Mutating a minibinder against a DUF1642 protein

The target is a DUF1642 domain-containing protein from Lactobacillales, possibly just one domain of it.

Target sequence: MKHKLGDYLYKNGNIYKLVPHWENNFVSEFYSIFLEEATGKMFCSPYLIKDDDSSYNTATEEQIKKFDLSEKLYQ

Starting minibinder sequence: NSAADLTPAELAQVAILALRLIRRLKREGISKGTPAGRRARRIKRAMRANAAPGAEVGSEDDDEALDFLGVPVEAMRELYADVRELARLLQ

Predicted starting complex, target first:
Amino acid sequence: MKHKLGDYLYKNGNIYKLVPHWENNFVSEFYSIFLEEATGKMFCSPYLIKDDDSSYNTATEEQIKKFDLSEKLYQ
Amino acid sequence: NSAADLTPAELAQVAILALRLIRRLKREGISKGTPAGRRARRIKRAMRANAAPGAEVGSEDDDEALDFLGVPVEAMRELYADVRELARLLQ
Repeated sequence: MKHKLGDYLYKNGNIYKLVPHWENNFVSEFYSIFLEEATGKMFCSPYLIKDDDSSYNTATEEQIKKFDLSEKLYQ
Repeated sequence: NSAADLTPAELAQVAILALRLIRRLKREGISKGTPAGRRARRIKRAMRANAAPGAEVGSEDDDEALDFLGVPVEAMRELYADVRELARLLQ
């Protein structure tokens, strides 16, 4: 299973969204923003997530809705 | 070009750019006393002061600027102008 741009992932209490790179896209590695569930705060991650990193789980629909609601509040 | 109009994804791009510029300054040995050096120091201090306190985790790239989990998207909104100026100073 390979992750792709715009996917929502979950790991260790954080909901991640894979985002575009401003210089144009790596197809095998992605930057992300994440929502820390415990605090409700959103962060820019400095780490790349590889498209084959199985340690990240697919986010649930509930987690996606929580992320999207929070993202709107920051916009 | 207002920072207020940037989405969280665009703010992530600003953060990524900031870190790349700071690493470039270190790699090229640009003095902390130059305009670019002073701007980079200001940005780095602000990012670290606002960052979620991370465990002591080395980055995959062994970069000390990555000793935190992430920087709040709102902190990058406040730093947008500074990052753009740093980019200009290094062109």

All structures and effects on binding described here come from computer predictions, not measurements.

The first candidate is G70I/V73M. The binder's G70 lies in a loop, grazing target F34, F43, C44 and P46. Its V73, in helix 4, makes a backbone-to-backbone hydrogen bond with target M42 and rests against M42, F43, C44 and Y74. Benchmarked against the starting design, the variant ranks lower for predicted binding, so the start remains the incumbent, the design on which the next candidate is built. The variant has no reliable placement on the target. Both side chains grow, which suggests crowding, but this pair cannot show which one is responsible.

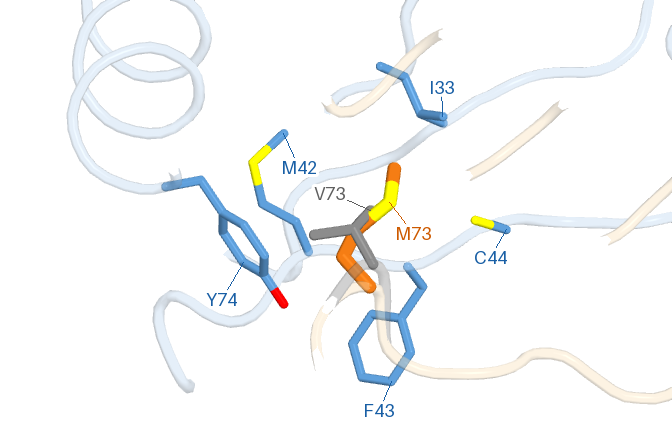
V73M beside target I33, M42, F43, C44 and Y74, with the old side chain in gray, the new one in orange and target residues in blue. Each close-up shows one of several predicted models, with close polar atoms joined by dashes; the text goes by what most predictions agree on, which may be fewer bonds.

I16L changes a helix 1 residue that leans on the ring of target Y31. Were the binder to take on this mutation, the expected result would be weaker binding. The bound arrangement becomes uncertain, leaving no new contacts to inspect. Leucine has the same atoms as isoleucine but branches one carbon farther out, so this spot probably depends on shape as well as hydrophobicity.

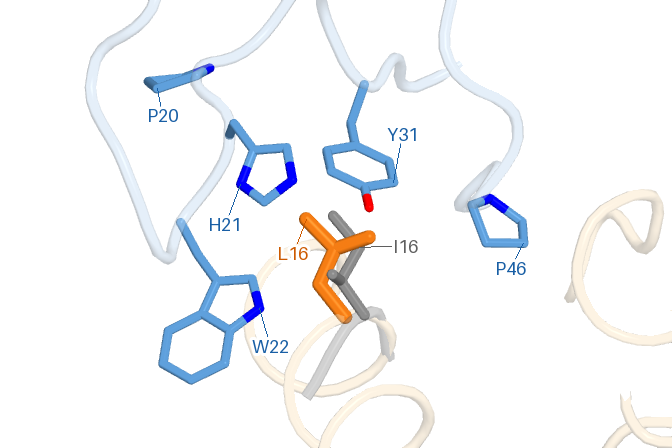
I16L with target P20, H21, W22, Y31 and P46.

P8S/L11V alters the beginning of helix 1, where the binder's P8 sits against target I33 and E71 and its L11 just reaches target C44. What the pair produces is weaker predicted binding, with no dependable docking geometry. Serine gives up proline's rigid, nonpolar ring and valine is less suited to a helix than leucine, so either could unsettle this end of the interface.

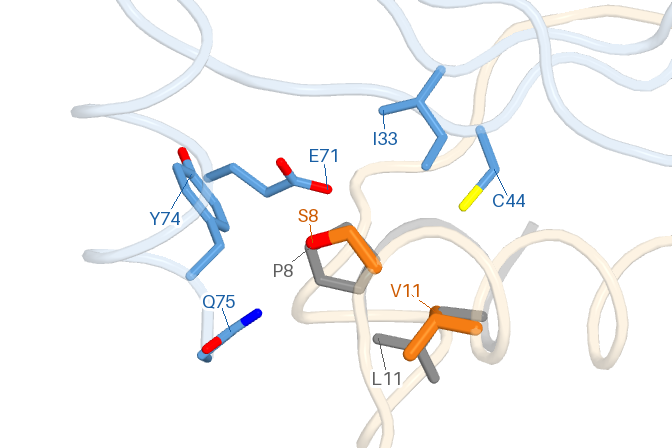
P8S/L11V near target I33, C44, E71, Y74 and Q75.

L69V shortens a binder loop residue that skims target F34, S45, P46 and Y47. With this mutation, predicted binding is essentially unaffected, and the incumbent stays. The valine settles against target Y47, but trading one hydrophobic side chain for another seems to matter little at such a lightly engaged position.

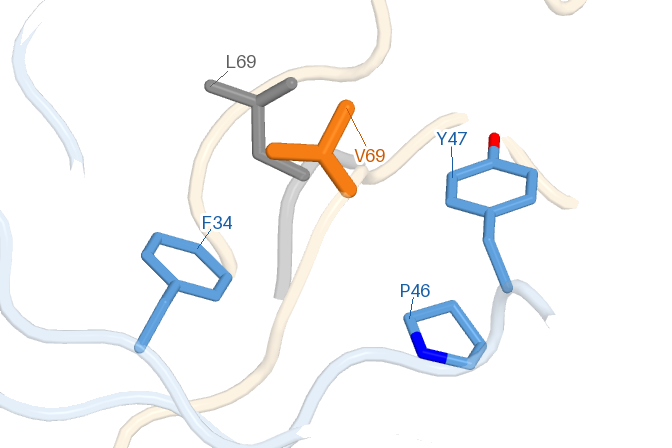
L69V next to target F34, P46 and Y47.

A9Y/V71W introduces two aromatic side chains. In helix 1, the binder's A9 touches target V19, while its loop residue V71 shares a main-chain hydrogen bond with target C44. Compared with the incumbent, the variant ranks lower for computed binding. No trustworthy complex emerges. One or both rings may be too large for the space, and extra bulk at binder position 71 could pry the paired backbones apart.

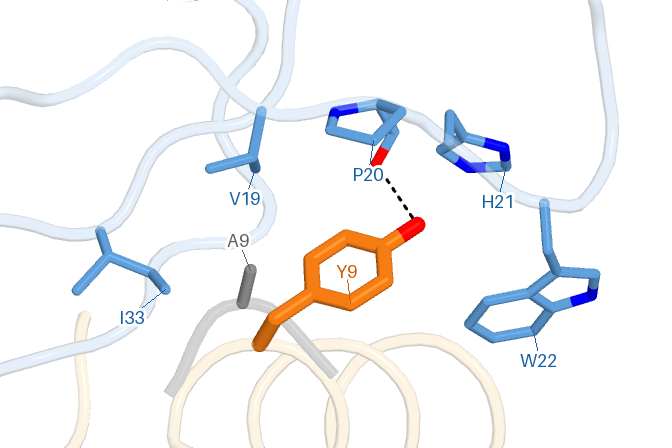
A9Y among target V19, P20, H21, W22 and I33.

P72I/V73R falls where the loop enters helix 4. The binder's P72 lies against target F43, and its V73 bonds to the backbone of target M42 amid M42, F43, C44 and Y74. Adopting both mutations would bring a large loss of predicted binding, and the variant cannot be placed with any certainty. A long, charged arginine is a plausible misfit on this mostly nonpolar patch, though the isoleucine may share the blame.

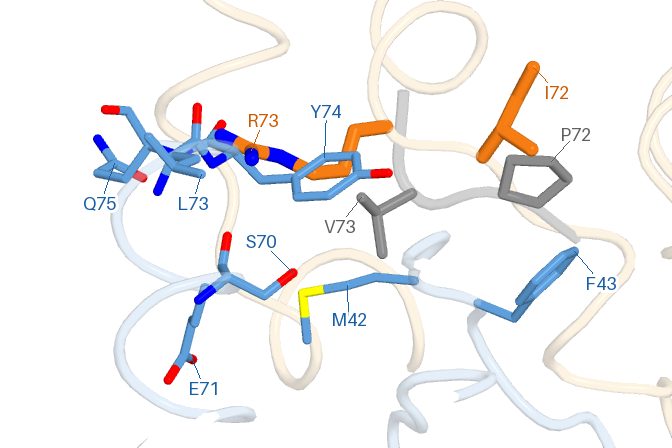
P72I/V73R laid onto the earlier design's pose, with target residues including M42, F43, E71 and Y74.

L6F enlarges a residue in the loop before helix 1 that has no consistent contact with the target. What it yields in the model is weaker binding and an unresolved binding position. The contacts do not explain this result.

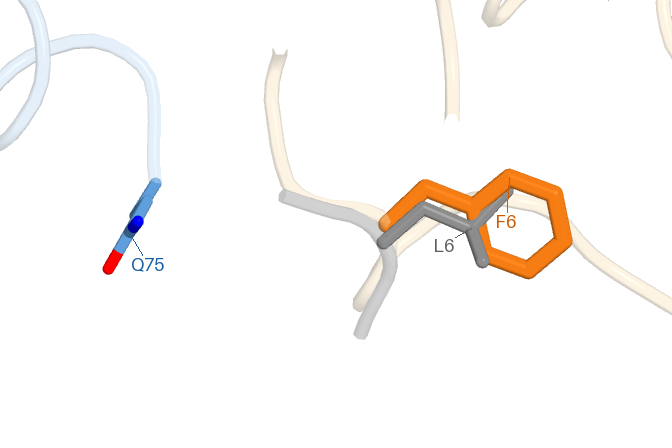
L6F shown with target Q75.

E74T replaces the binder's helix 4 glutamate, which rests on target Y74. As for predicted binding, it is about the same, and the mutation is not kept. Threonine still meets that tyrosine, while the binder's neighboring V73 loses touch with target C44. The contact with the ring apparently does not need a negative charge.

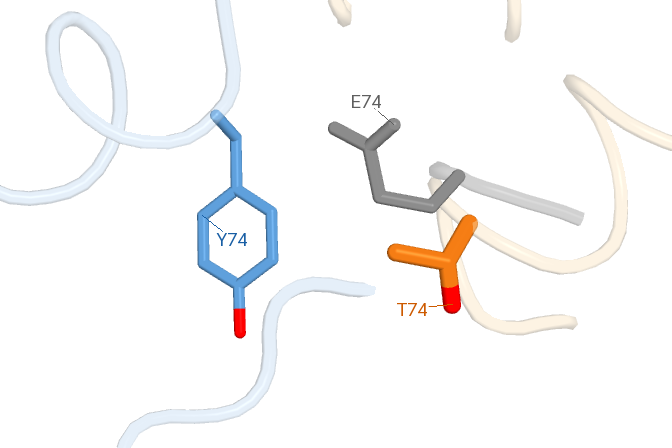
The binder's E74T beside target Y74.

P72S swaps the loop proline lying on target F43 for a small polar residue. Measured against the incumbent in the predictions, this variant ranks higher for binding and becomes the new incumbent. Serine keeps the F43 contact. Elsewhere, binder P8 gains target M42, binder Q13 gains target H21 and binder A52 gains target F34, while binder V73 lets go of target C44. Removing the proline's constraint on the backbone may allow the whole binder to seat itself more comfortably.

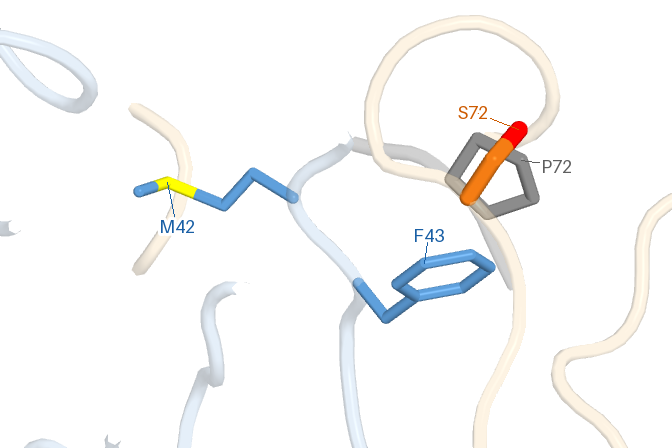
P72S with target M42 and F43.

P8K, made with S72 now in place, puts lysine where the helix 1 proline touches target M42 and E71. Were the binder to carry it, predicted binding would fall sharply. The variant has no credible bound arrangement. Lysine might look like a natural partner for the glutamate, but a long, flexible, charged chain is probably a poor substitute for a compact ring here.

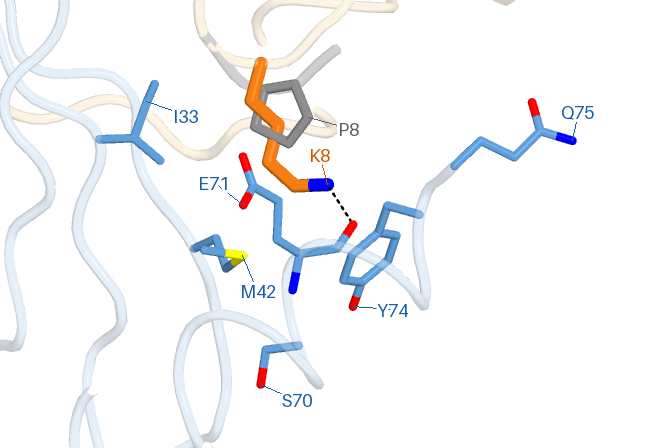
P8K among target I33, M42, S70, E71, Y74 and Q75.

A52T/S72A changes two binder loop residues that both touch target F43, with A52 also reaching target F34. What comes of the pair is roughly unaltered computed binding, so the incumbent stands. Both new residues keep those contacts. Binder R20 now rests against target E23, while binder Q13 leaves target H21 and binder L66 and F68 lose their backbone hydrogen bonds to target Y47. Unless the two mutations offset each other, serine's advantage at position 72 probably owes more to being small and replacing proline than to its hydroxyl.

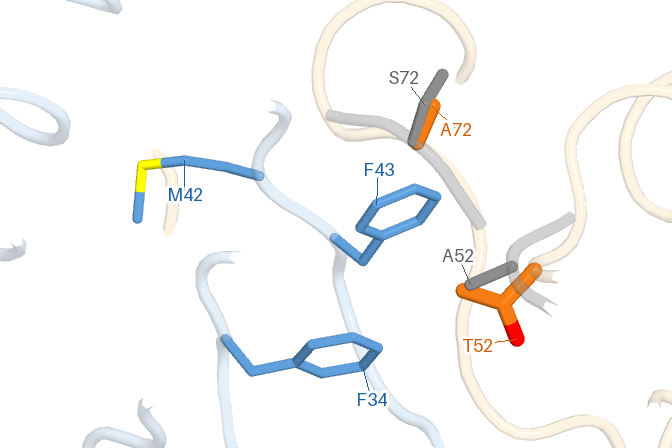
A52T/S72A around target F34, M42 and F43.

V73M now comes on its own. In the incumbent, this helix 4 valine pairs its backbone with target M42 and nestles against M42, F43 and Y74. With methionine there, predicted binding suffers. The new residue keeps all those interactions and adds target I33 and C44, while binder P8 shifts from target M42 to Q75. Touching more of the target is not necessarily fitting it better: the longer chain may intrude on a surface it shares with P8.

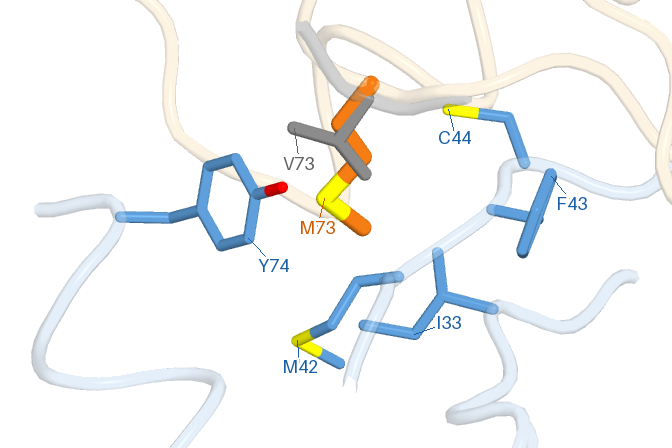
V73M with target I33, M42, F43, C44 and Y74.

F68E/L69Y spans the end of helix 3 and the following loop. Binder F68 has a backbone hydrogen bond to target Y47, and binder L69 has one to target S45 while leaning on F34. Set against the incumbent, the variant ranks about equally for modelled binding and is dropped. The glutamate only brushes target Y47, and the tyrosine only brushes target C44 and P46. Binder P8, A9 and Q13 also lose contacts, but binder I16 picks up target W22 and binder P53 picks up target E36 and F43. The gains and losses may simply cancel.

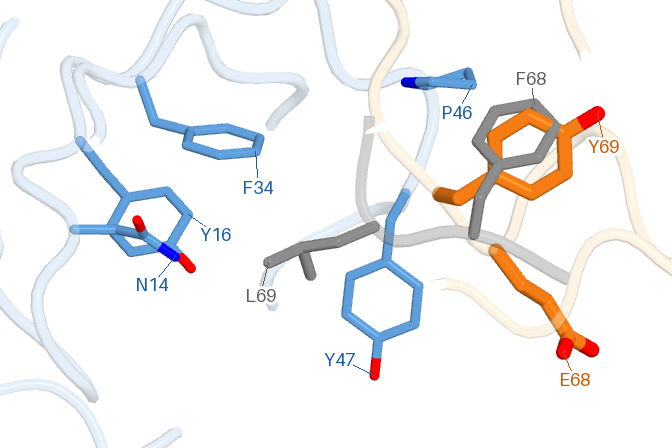
F68E/L69Y near target N14, Y16, F34, P46 and Y47.

E74N puts a neutral amide in place of the binder's helix 4 glutamate, which in this incumbent makes only glancing contact with target Y74. Taking it on would leave expected binding much as it is, and the incumbent is retained. Asparagine sits more fully on the tyrosine, while binder Q13 loses target H21 and binder M76 loses target C44. As with threonine, the position seems indifferent to losing its charge.

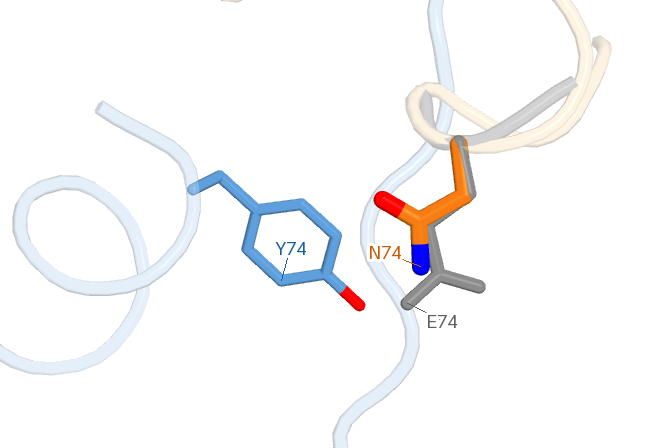
The binder's E74N next to target Y74.

P8H places an aromatic ring in helix 1, where proline meets target M42 and E71. What this produces is weaker modelled binding. Histidine holds both contacts and extends to target I33 and Y74, and binder I16, R20 and P53 gain contacts too. However, binder A9 comes off target V19, and binder Q13 loses both target H21 and its hydrogen bond to the backbone of target P20. The larger ring may nudge the helix out of register. Together with the serine and lysine candidates, this suggests that proline's compact, rigid shape suits the site.

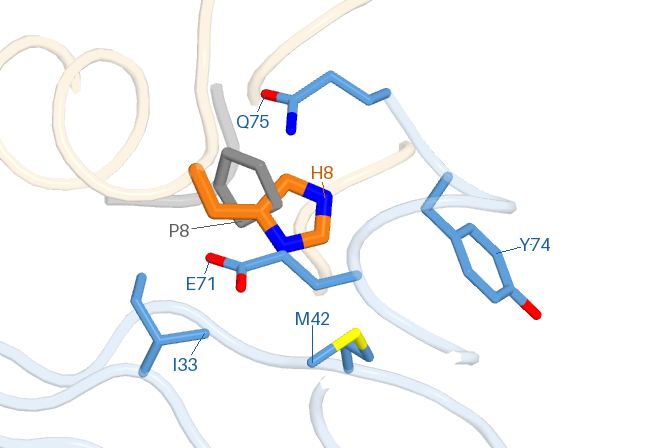
P8H among target I33, M42, E71, Y74 and Q75.

F68Y adds a hydroxyl to the helix 3 phenylalanine that makes a backbone hydrogen bond to target Y47. In this case, predicted binding is largely unaffected, and phenylalanine stays. The new ring lies against Y47, and binder P53 gains target E36 and F43. Meanwhile binder L66 loses its backbone hydrogen bond to Y47, and binder P8 and Q13 part from target M42 and H21, respectively. The region around target Y47 appears to accept several arrangements about equally.

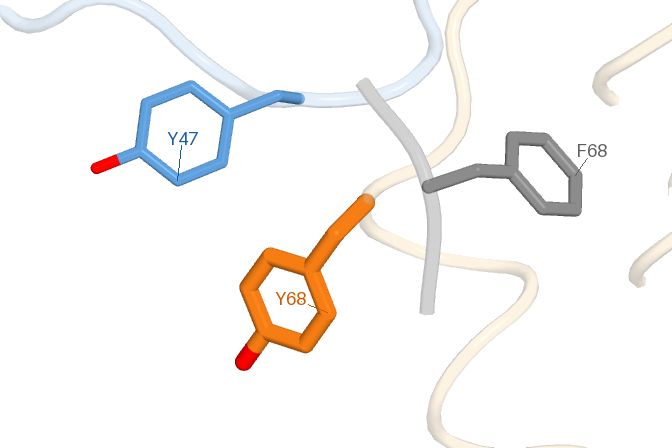
F68Y beside target Y47, with the old binder laid onto the new pose.

A15Q lengthens a helix 1 alanine that scarcely reaches target C44. Benchmarked against the incumbent, the variant ranks far higher for predicted binding and takes its place, carrying P72S along. Glutamine hydrogen-bonds to the backbone of target C44 and lies against C44 and P46. Binder P53 gains target E36 and F43, and binder F68 gains target Y47, although binder P8 leaves target M42, binder A9 leaves target V19 and binder Q13 gives up its bond to target P20. Glutamine probably fills a gap that alanine left open, with its amide satisfying a polar backbone group. Since binder V71 also bonds to target C44, helix 1 and the loop now hold the same stretch of strand.

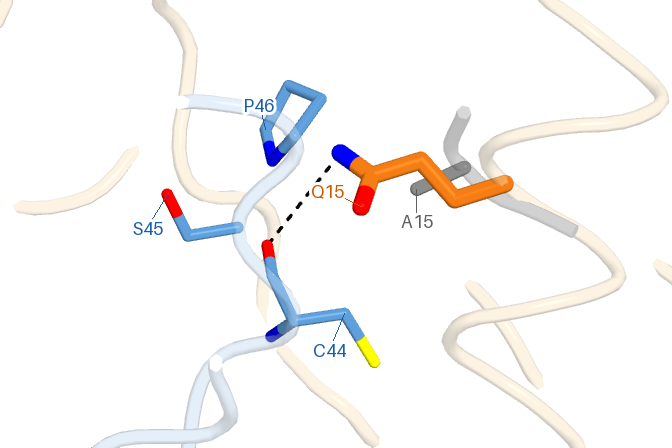
A15Q with target C44, S45 and P46.

A9V/G70P enlarges two small residues. In helix 1, the binder's A9 now only grazes target I33, and its loop residue G70 hovers at the edge of target F34, F43, C44, S45 and P46. With this pair, computed binding improves, and both mutations are kept. Valine fits against target W22 and I33, and proline against target F34 and S45. Binder A12 also gains target W22, and binder R23 forms a salt bridge with target E23. Modest nonpolar additions may fill shallow spaces, and proline may steady the loop, but neither mutation can be credited alone. The earlier candidates with bulkier tyrosine and isoleucine at these positions fit that reading, though each carried a second mutation.

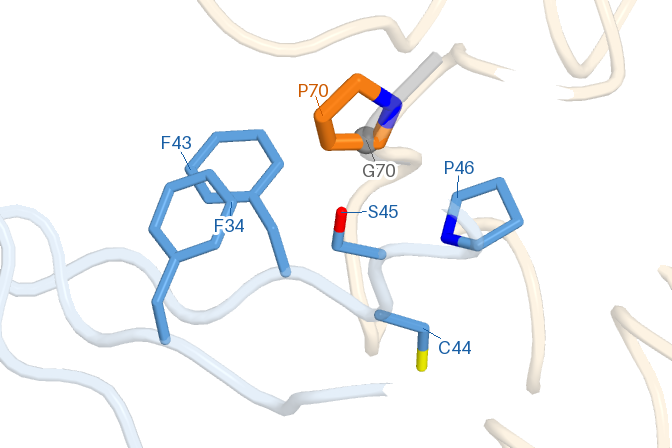
G70P alongside target F34, F43, C44, S45 and P46.

The best design overall is A9V/A15Q/G70P/P72S. It ranks far above the start for predicted binding, and its interface is modelled with confidence.

Final sequence: NSAADLTPVELAQVQILALRLIRRLKREGISKGTPAGRRARRIKRAMRANAAPGAEVGSEDDDEALDFLPVSVEAMRELYADVRELARLLQ

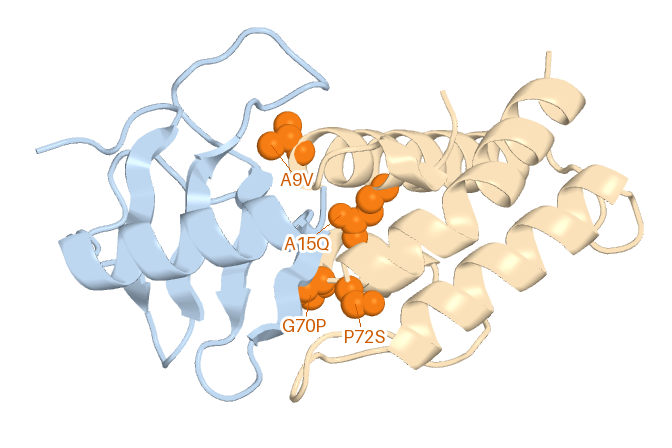
The whole final complex, with the target in pale blue, the binder in pale orange and the side chains that differ from the start as orange spheres.

The predictions favor a binder that grips the target strand running from M42 to S45. Binder V71 and V73 pair their backbones with target C44 and M42, and a glutamine at binder position 15, the largest gain from a single mutation, reaches the same backbone from helix 1. Around that grip they favor compact side chains: valine at 73, serine or perhaps alanine at 72 against target F43, and proline at 70, tested together with valine at 9.

Along helix 1, the preference is for closely fitted nonpolar residues, with P8 on target I33, E71 and Y74, V9 and A12 on target W22, and isoleucine rather than leucine at 16 on target Y31. Binder R20 and R23 supply positive charge opposite target E23, though neither was varied. Binder positions 52, 68, 69 and 74 appear tolerant of the mutations tried. What the predictions discourage is replacing P8, putting phenylalanine at 6, lengthening the side chain at 73 and, less certainly, placing large aromatic rings at 9 and 71.